# Side-chain swaps in a nanobody against a Mucilaginibacter response regulator

The surface this nanobody covers is made of two helical stretches and the adjoining loops of a Mucilaginibacter response regulator, possibly a single domain of it. Hydrophobic side chains fill the middle, with acidic ones around the edge. Everything said here about structures and binding comes from computed predictions, with nothing measured.

Target sequence: MTKTMFKKILVVEDDRKTLSSLYTLLMQHGYEVQTLTEAEYIFQEVTAFNPHLILLGALSHGSNGAMICAALKSAPLTSKIPVISVLGSKQSLVKLYENADCSPDDFIMKPINAQVLLNKIEYRFIAN

Starting nanobody: EVQLVESGGGLVQAGGSLRLSCVASGIDISKHVMAWYRQPPGNERDWVATIWRSLLLYADSVKGRFTVSRDNAKNTLYLQMNSLEPEDTATYYCWDLNTAIWGQGTLVTVSS

Modelled complex:
Amino acid sequence: MTKTMFKKILVVEDDRKTLSSLYTLLMQHGYEVQTLTEAEYIFQEVTAFNPHLILLGALSHGSNGAMICAALKSAPLTSKIPVISVLGSKQSLVKLYENADCSPDDFIMKPINAQVLLNKIEYRFIAN
Amino acid sequence: EVQLVESGGGLVQAGGSLRLSCVASGIDISKHVMAWYRQPPGNERDWVATIWRSLLLYADSVKGRFTVSRDNAKNTLYLQMNSLEPEDTATYYCWDLNTAIWGQGTLVTVSS
Repeated sequence: MTKTMFKKILVVEDDRKTLSSLYTLLMQHGYEVQTLTEAEYIFQEVTAFNPHLILLGALSHGSNGAMICAALKSAPLTSKIPVISVLGSKQSLVKLYENADCSPDDFIMKPINAQVLLNKIEYRFIAN
Repeated sequence: EVQLVESGGGLVQAGGSLRLSCVASGIDISKHVMAWYRQPPGNERDWVATIWRSLLLYADSVKGRFTVSRDNAKNTLYLQMNSLEPEDTATYYCWDLNTAIWGQGTLVTVSS
């Protein structure tokens, strides 16, 4: 198969300004993007969209985000989808590791540097 | 062989309550991401609720009225449905994300 395969990214973020910025950036870089503001619907959206990568934003209730990541990694059908966590603070990073329920494939700190994010996404597609 | 068998559906008046059961065999539901879906007549299946360990997720349309739970000793998933409305009329399905197996469904009809 040639290099022309399109990759699908699911962006989960409850802050609409951040979500809109990520959507625009990723679409402009050639990805097929679906967005989700309510993380509770993630399993329905994952099964409907079949994303190649999930960008999981810093949600208001960080414990739900960590549990959602852990749940995705616990199931064979979704465990191989790379998850990049978007974190708003170093405290969120400490909380993520302290709970040990989630091991995302990578993370990125807000404010998001566009090129850093794009590099992390490309790395996950190549590393697979 | 994995099987999910729903039961507890029936006819109930609006405002009433009903508890659905999903008995699983061939899996340990305490280790799987389990969900309830429903399919209203003539419509697509809609997600209702998800349970994994202490993670409980609900669709906006059922929050505060429905409760998903499980009994690990009986390997059974439950959906407690309170304050039922005619729009809750649907065939309700149990689903195991880990194996992608669906149950056969149980019909709930809510009359006005």

Numbering runs sequentially along each chain, without an antibody scheme. Each mutant is compared with the template, meaning the best design up to that point.

## L57F

Applied to the template, L57F is predicted to strongly disfavor binding. The binder's L57, in CDR2, rests against target E40 and F43. With phenylalanine there, no reliable binding pose emerges. The swap keeps the hydrophobic character, so the trouble may be fitting a larger, rigid ring.

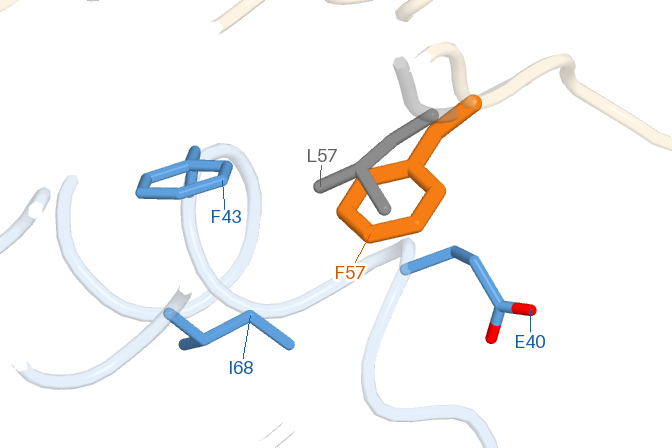
L57F beside target E40, F43 and I68, with the old side chain gray, the new one orange and target residues blue. Each close-up shows one of several predicted models, with close polar atoms joined by dashes; a bond that most other predictions lack is treated as absent in the text.

## L55V

The prediction for L55V is severely impaired binding. Also in CDR2, the binder's L55 lies against target M67 and I68, and the valine mutant cannot be placed with confidence. Valine is shorter and branches closer to the backbone, so it may fail to reach this hydrophobic pair.

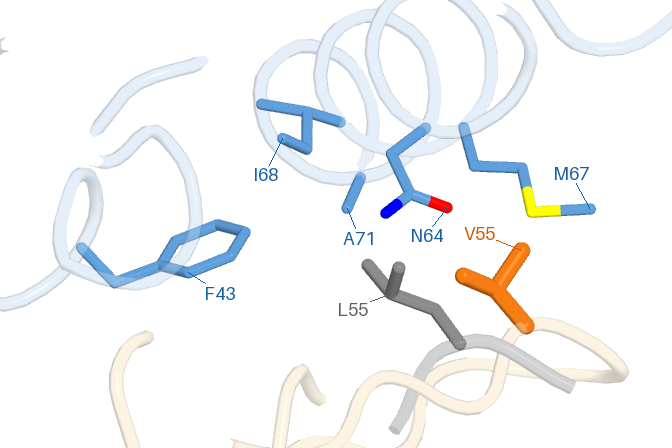
L55V near target F43, N64, M67, I68 and A71.

## W52G

After W52G, the binder is predicted to bind far more loosely. Its CDR2 tryptophan covers target M67, A70, A71 and S74, and hydrogen-bonds to S74. Glycine removes the whole side chain and makes the backbone more flexible, which plausibly explains why no convincing pose remains.

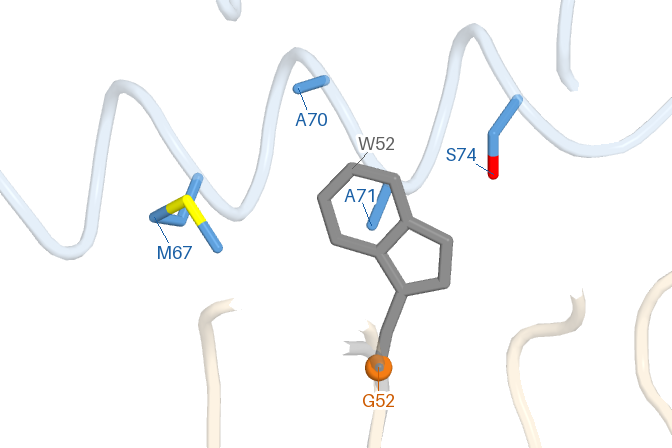
W52G laid onto the template's pose, with target M67, A70, A71 and S74.

## A100V

For A100V, the computed call is better. This CDR3 position only grazes target L77, whether it holds alanine or valine, so the contacts don't explain the gain. The swap is carried into the template.

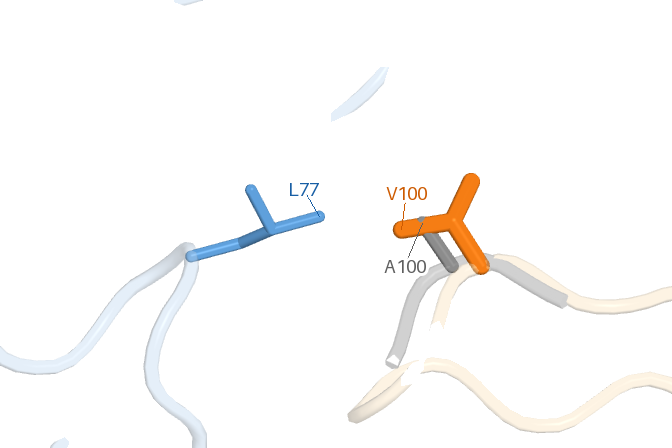
A100V next to target L77.

## W52T

On the updated template, W52T is expected to work heavily against binding. The complex becomes too uncertain to assign new contacts. Threonine can hydrogen-bond, but it is probably too small to replace the binder's tryptophan across target M67, A70, A71 and S74.

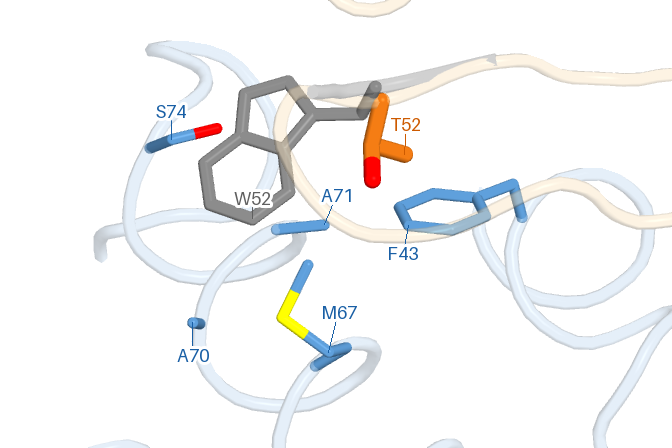
W52T superimposed on the template's pose, with target F43, M67, A70, A71 and S74.

## L55N

Modelled binding drops sharply with L55N, and no dependable pose is found. Asparagine is close to leucine in size, but offers a polar amide where the binder met target M67 and I68. Taken with L55V, this suggests the position needs both reach and hydrophobicity.

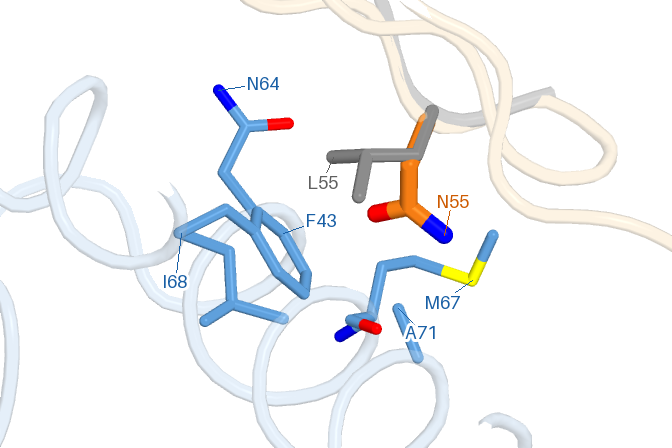
L55N laid onto the template's pose, near target F43, N64, M67, I68 and A71.

## N98S

With N98S, the binder is predicted to bind more loosely. Its N98, in CDR3, sits against target A75 and P76, whereas serine only brushes A75, P76 and L77. The shorter side chain seems to give up a snug fit against this loop.

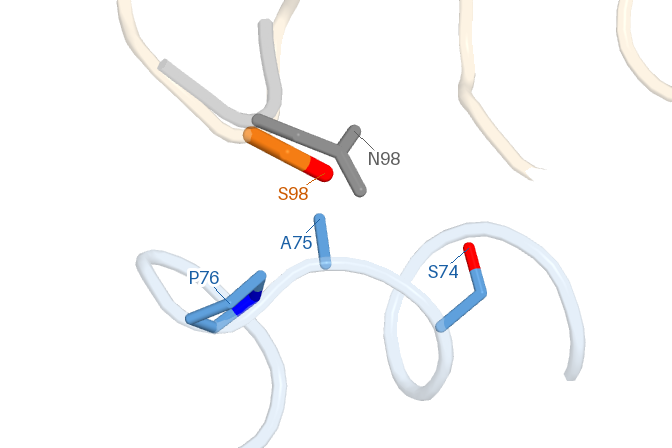
N98S beside target S74, A75 and P76.

## W95Y

W95Y gets a predicted verdict of worse. The binder's W95, in CDR3, leans on target T47, while tyrosine keeps no consistent contact with the target. The smaller ring may not span the gap, or may support the binder's own loop less well.

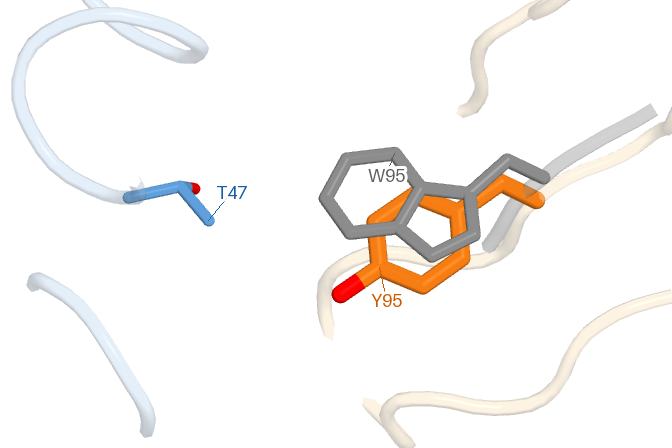
W95Y near target T47.

## V33I

Added to the template, V33I is predicted to favor binding. In the current template, this CDR1 valine makes only glancing contact with target F43, A71 and S74. Isoleucine settles against F43 and A71, suggesting that its extra carbon fills spare hydrophobic space. The binder's L97 loses its contact with target A75, but the net result is a gain, and this mutant becomes the template.

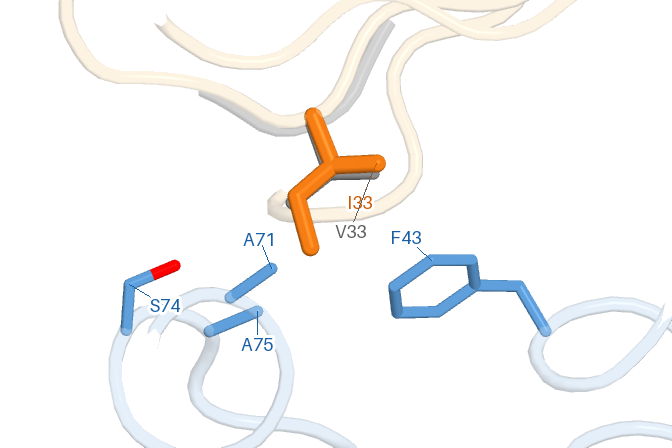
V33I among target F43, A71, S74 and A75.

## W52R

The modelled result for W52R is greatly weakened binding, with no trustworthy pose. Arginine is large and can donate hydrogen bonds, but its charged, flexible side chain is probably a poor cover for target M67, A70 and A71. Like glycine and threonine, it lacks the broad aromatic face of the binder's W52.

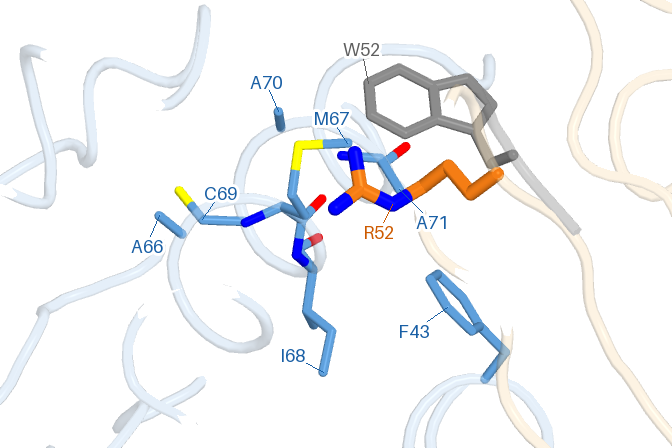
W52R placed on the template's pose, with target F43 and the stretch from A66 to A71.

## N98Q

After N98Q, binding is expected to be much weaker. The binder's glutamine lies against target A75 and P76 just as asparagine does, so the contacts don't account for the loss. With the shorter serine also losing, a narrow size preference is possible.

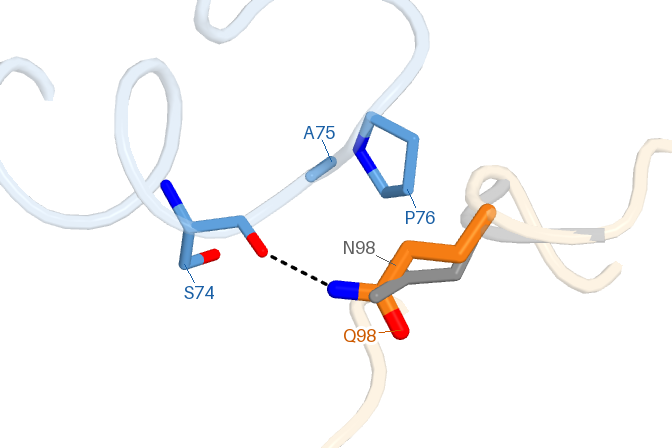
N98Q beside target S74, A75 and P76.

## L57K

For L57K, the computed call is far worse. The binder's leucine touches target E40 and F43, and a lysine could in principle pair with that glutamate, but no credible pose appears. Since phenylalanine also loses here, leucine's compact, nonpolar shape seems to matter more than a possible charge pair.

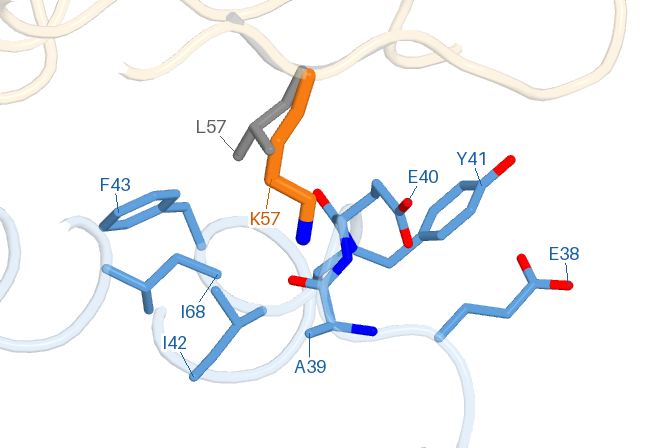
L57K laid onto the template's pose, with target E38 through F43, and I68.

## L97R

Applied to the template, L97R is predicted to be very unfavorable for binding. The binder's L97, in CDR3, now rests on target F43 and L77. The arginine mutant has no well-defined pose, plausibly because these hydrophobic neighbors offer nothing to offset burying a charge.

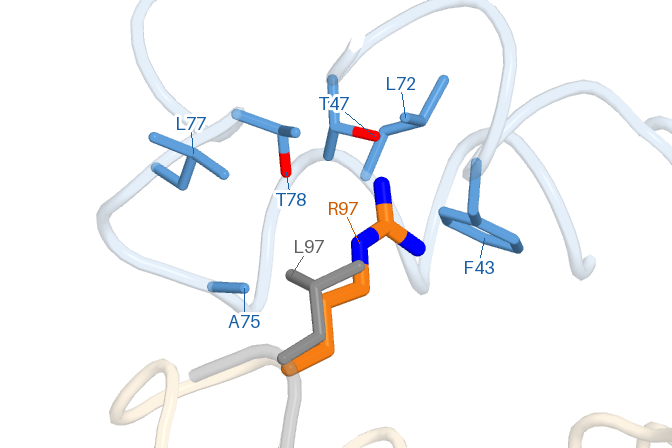
L97R superimposed on the template's pose, with target F43, T47, L72, A75, L77 and T78.

## W95D

The prediction for W95D is badly impaired binding. By now the binder's W95 only skims target T47, and aspartate makes no lasting contact, although binder T50 gains one with target F43. Losing so light a touch hardly explains so large a drop. Tryptophan may help shape the binder itself, which would also fit the tyrosine result.

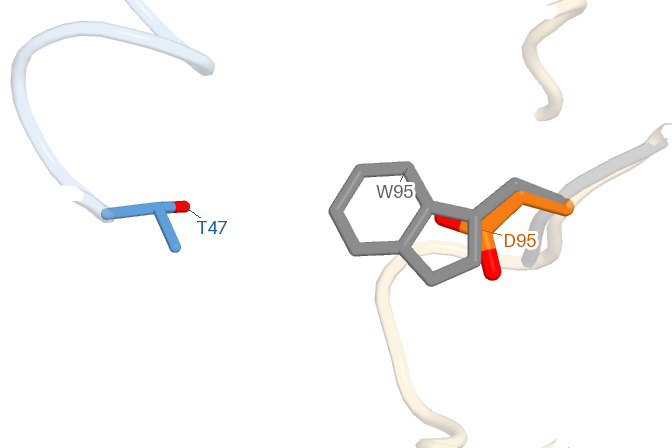
W95D near target T47.

## R53S

With R53S, the binder is expected to hold on far more weakly. Its R53, in CDR2, forms a salt bridge with target D101. Serine has neither the charge nor the reach to replace it, a likely reason why the mutant cannot be confidently positioned.

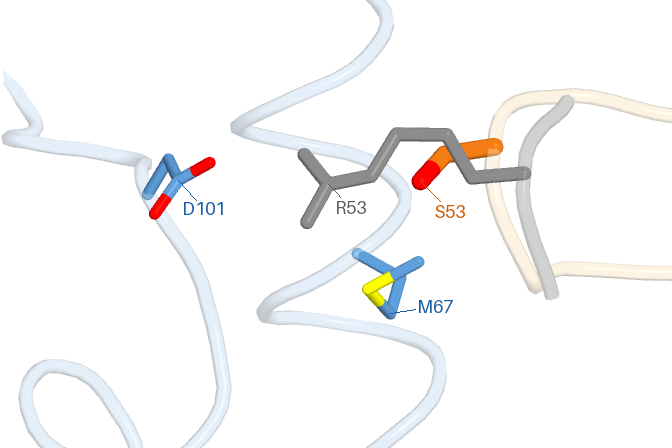
R53S laid onto the template's pose, with target M67 and D101.

## L97F

L97F gets a predicted verdict of better. The binder's leucine contacts target F43 and L77, and phenylalanine keeps both while adding A75 and T78. A broader, uncharged ring appears to fill this mostly hydrophobic patch more completely, consistent with arginine's poor showing. The swap is kept.

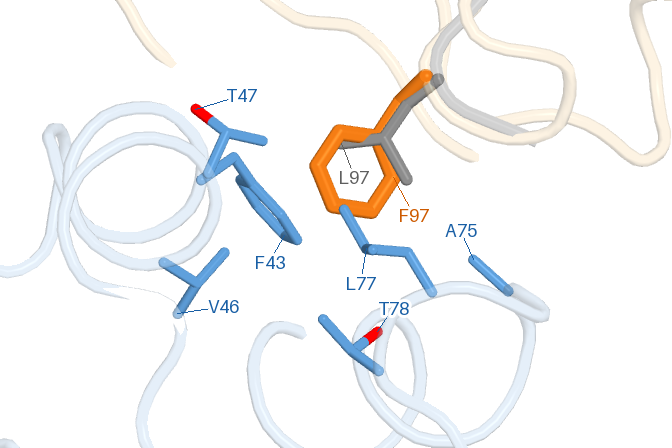
L97F among target F43, V46, T47, A75, L77 and T78.

## The resulting design

The best design overall is V33I+L97F+A100V. It is predicted to bind far better than the starting nanobody, with a confidently modelled interface.

Final sequence: EVQLVESGGGLVQAGGSLRLSCVASGIDISKHIMAWYRQPPGNERDWVATIWRSLLLYADSVKGRFTVSRDNAKNTLYLQMNSLEPEDTATYYCWDFNTVIWGQGTLVTVSS

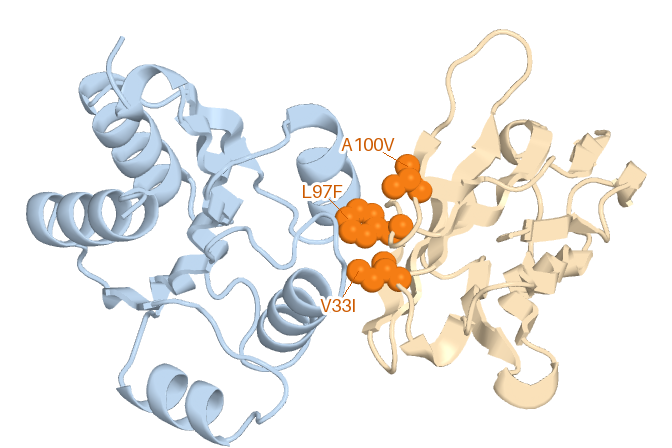
The whole final complex, with the target pale blue, the binder pale orange and the V33I, L97F and A100V side chains as orange spheres.

## What this target wants from a binder

The predictions favor close hydrophobic packing around target F43, which binder I33, T50, L57 and F97 all touch. Extra nonpolar bulk helps at binder positions 33 and 97. Valine is also preferred to alanine at 100, for reasons the contacts leave open.

In CDR2, they favor the starting residues: W52 over target M67, A70, A71 and S74, L55 against N64, M67 and I68, L57 against E40 and F43, and R53 paired with D101. In CDR3, asparagine at 98 beats both a shorter and a longer polar side chain. Tryptophan is favored at 95, even though it makes little contact in the later designs.

The binder's framework contributes too. W47 lies on target E40, Y41 and Q44, K63 forms a salt bridge with E40, and D60 makes a backbone hydrogen bond with Y41 while sitting near the like-charged E38. These positions are untested, so their preferences are unknown.

The predictions argue against shrinking binder W52, L55 or W95, dropping R53, and putting polar or charged side chains on the hydrophobic patches. They also warn against adding bulk indiscriminately: the leucine-to-phenylalanine swap that is favored at 97 is strongly disfavored at 57.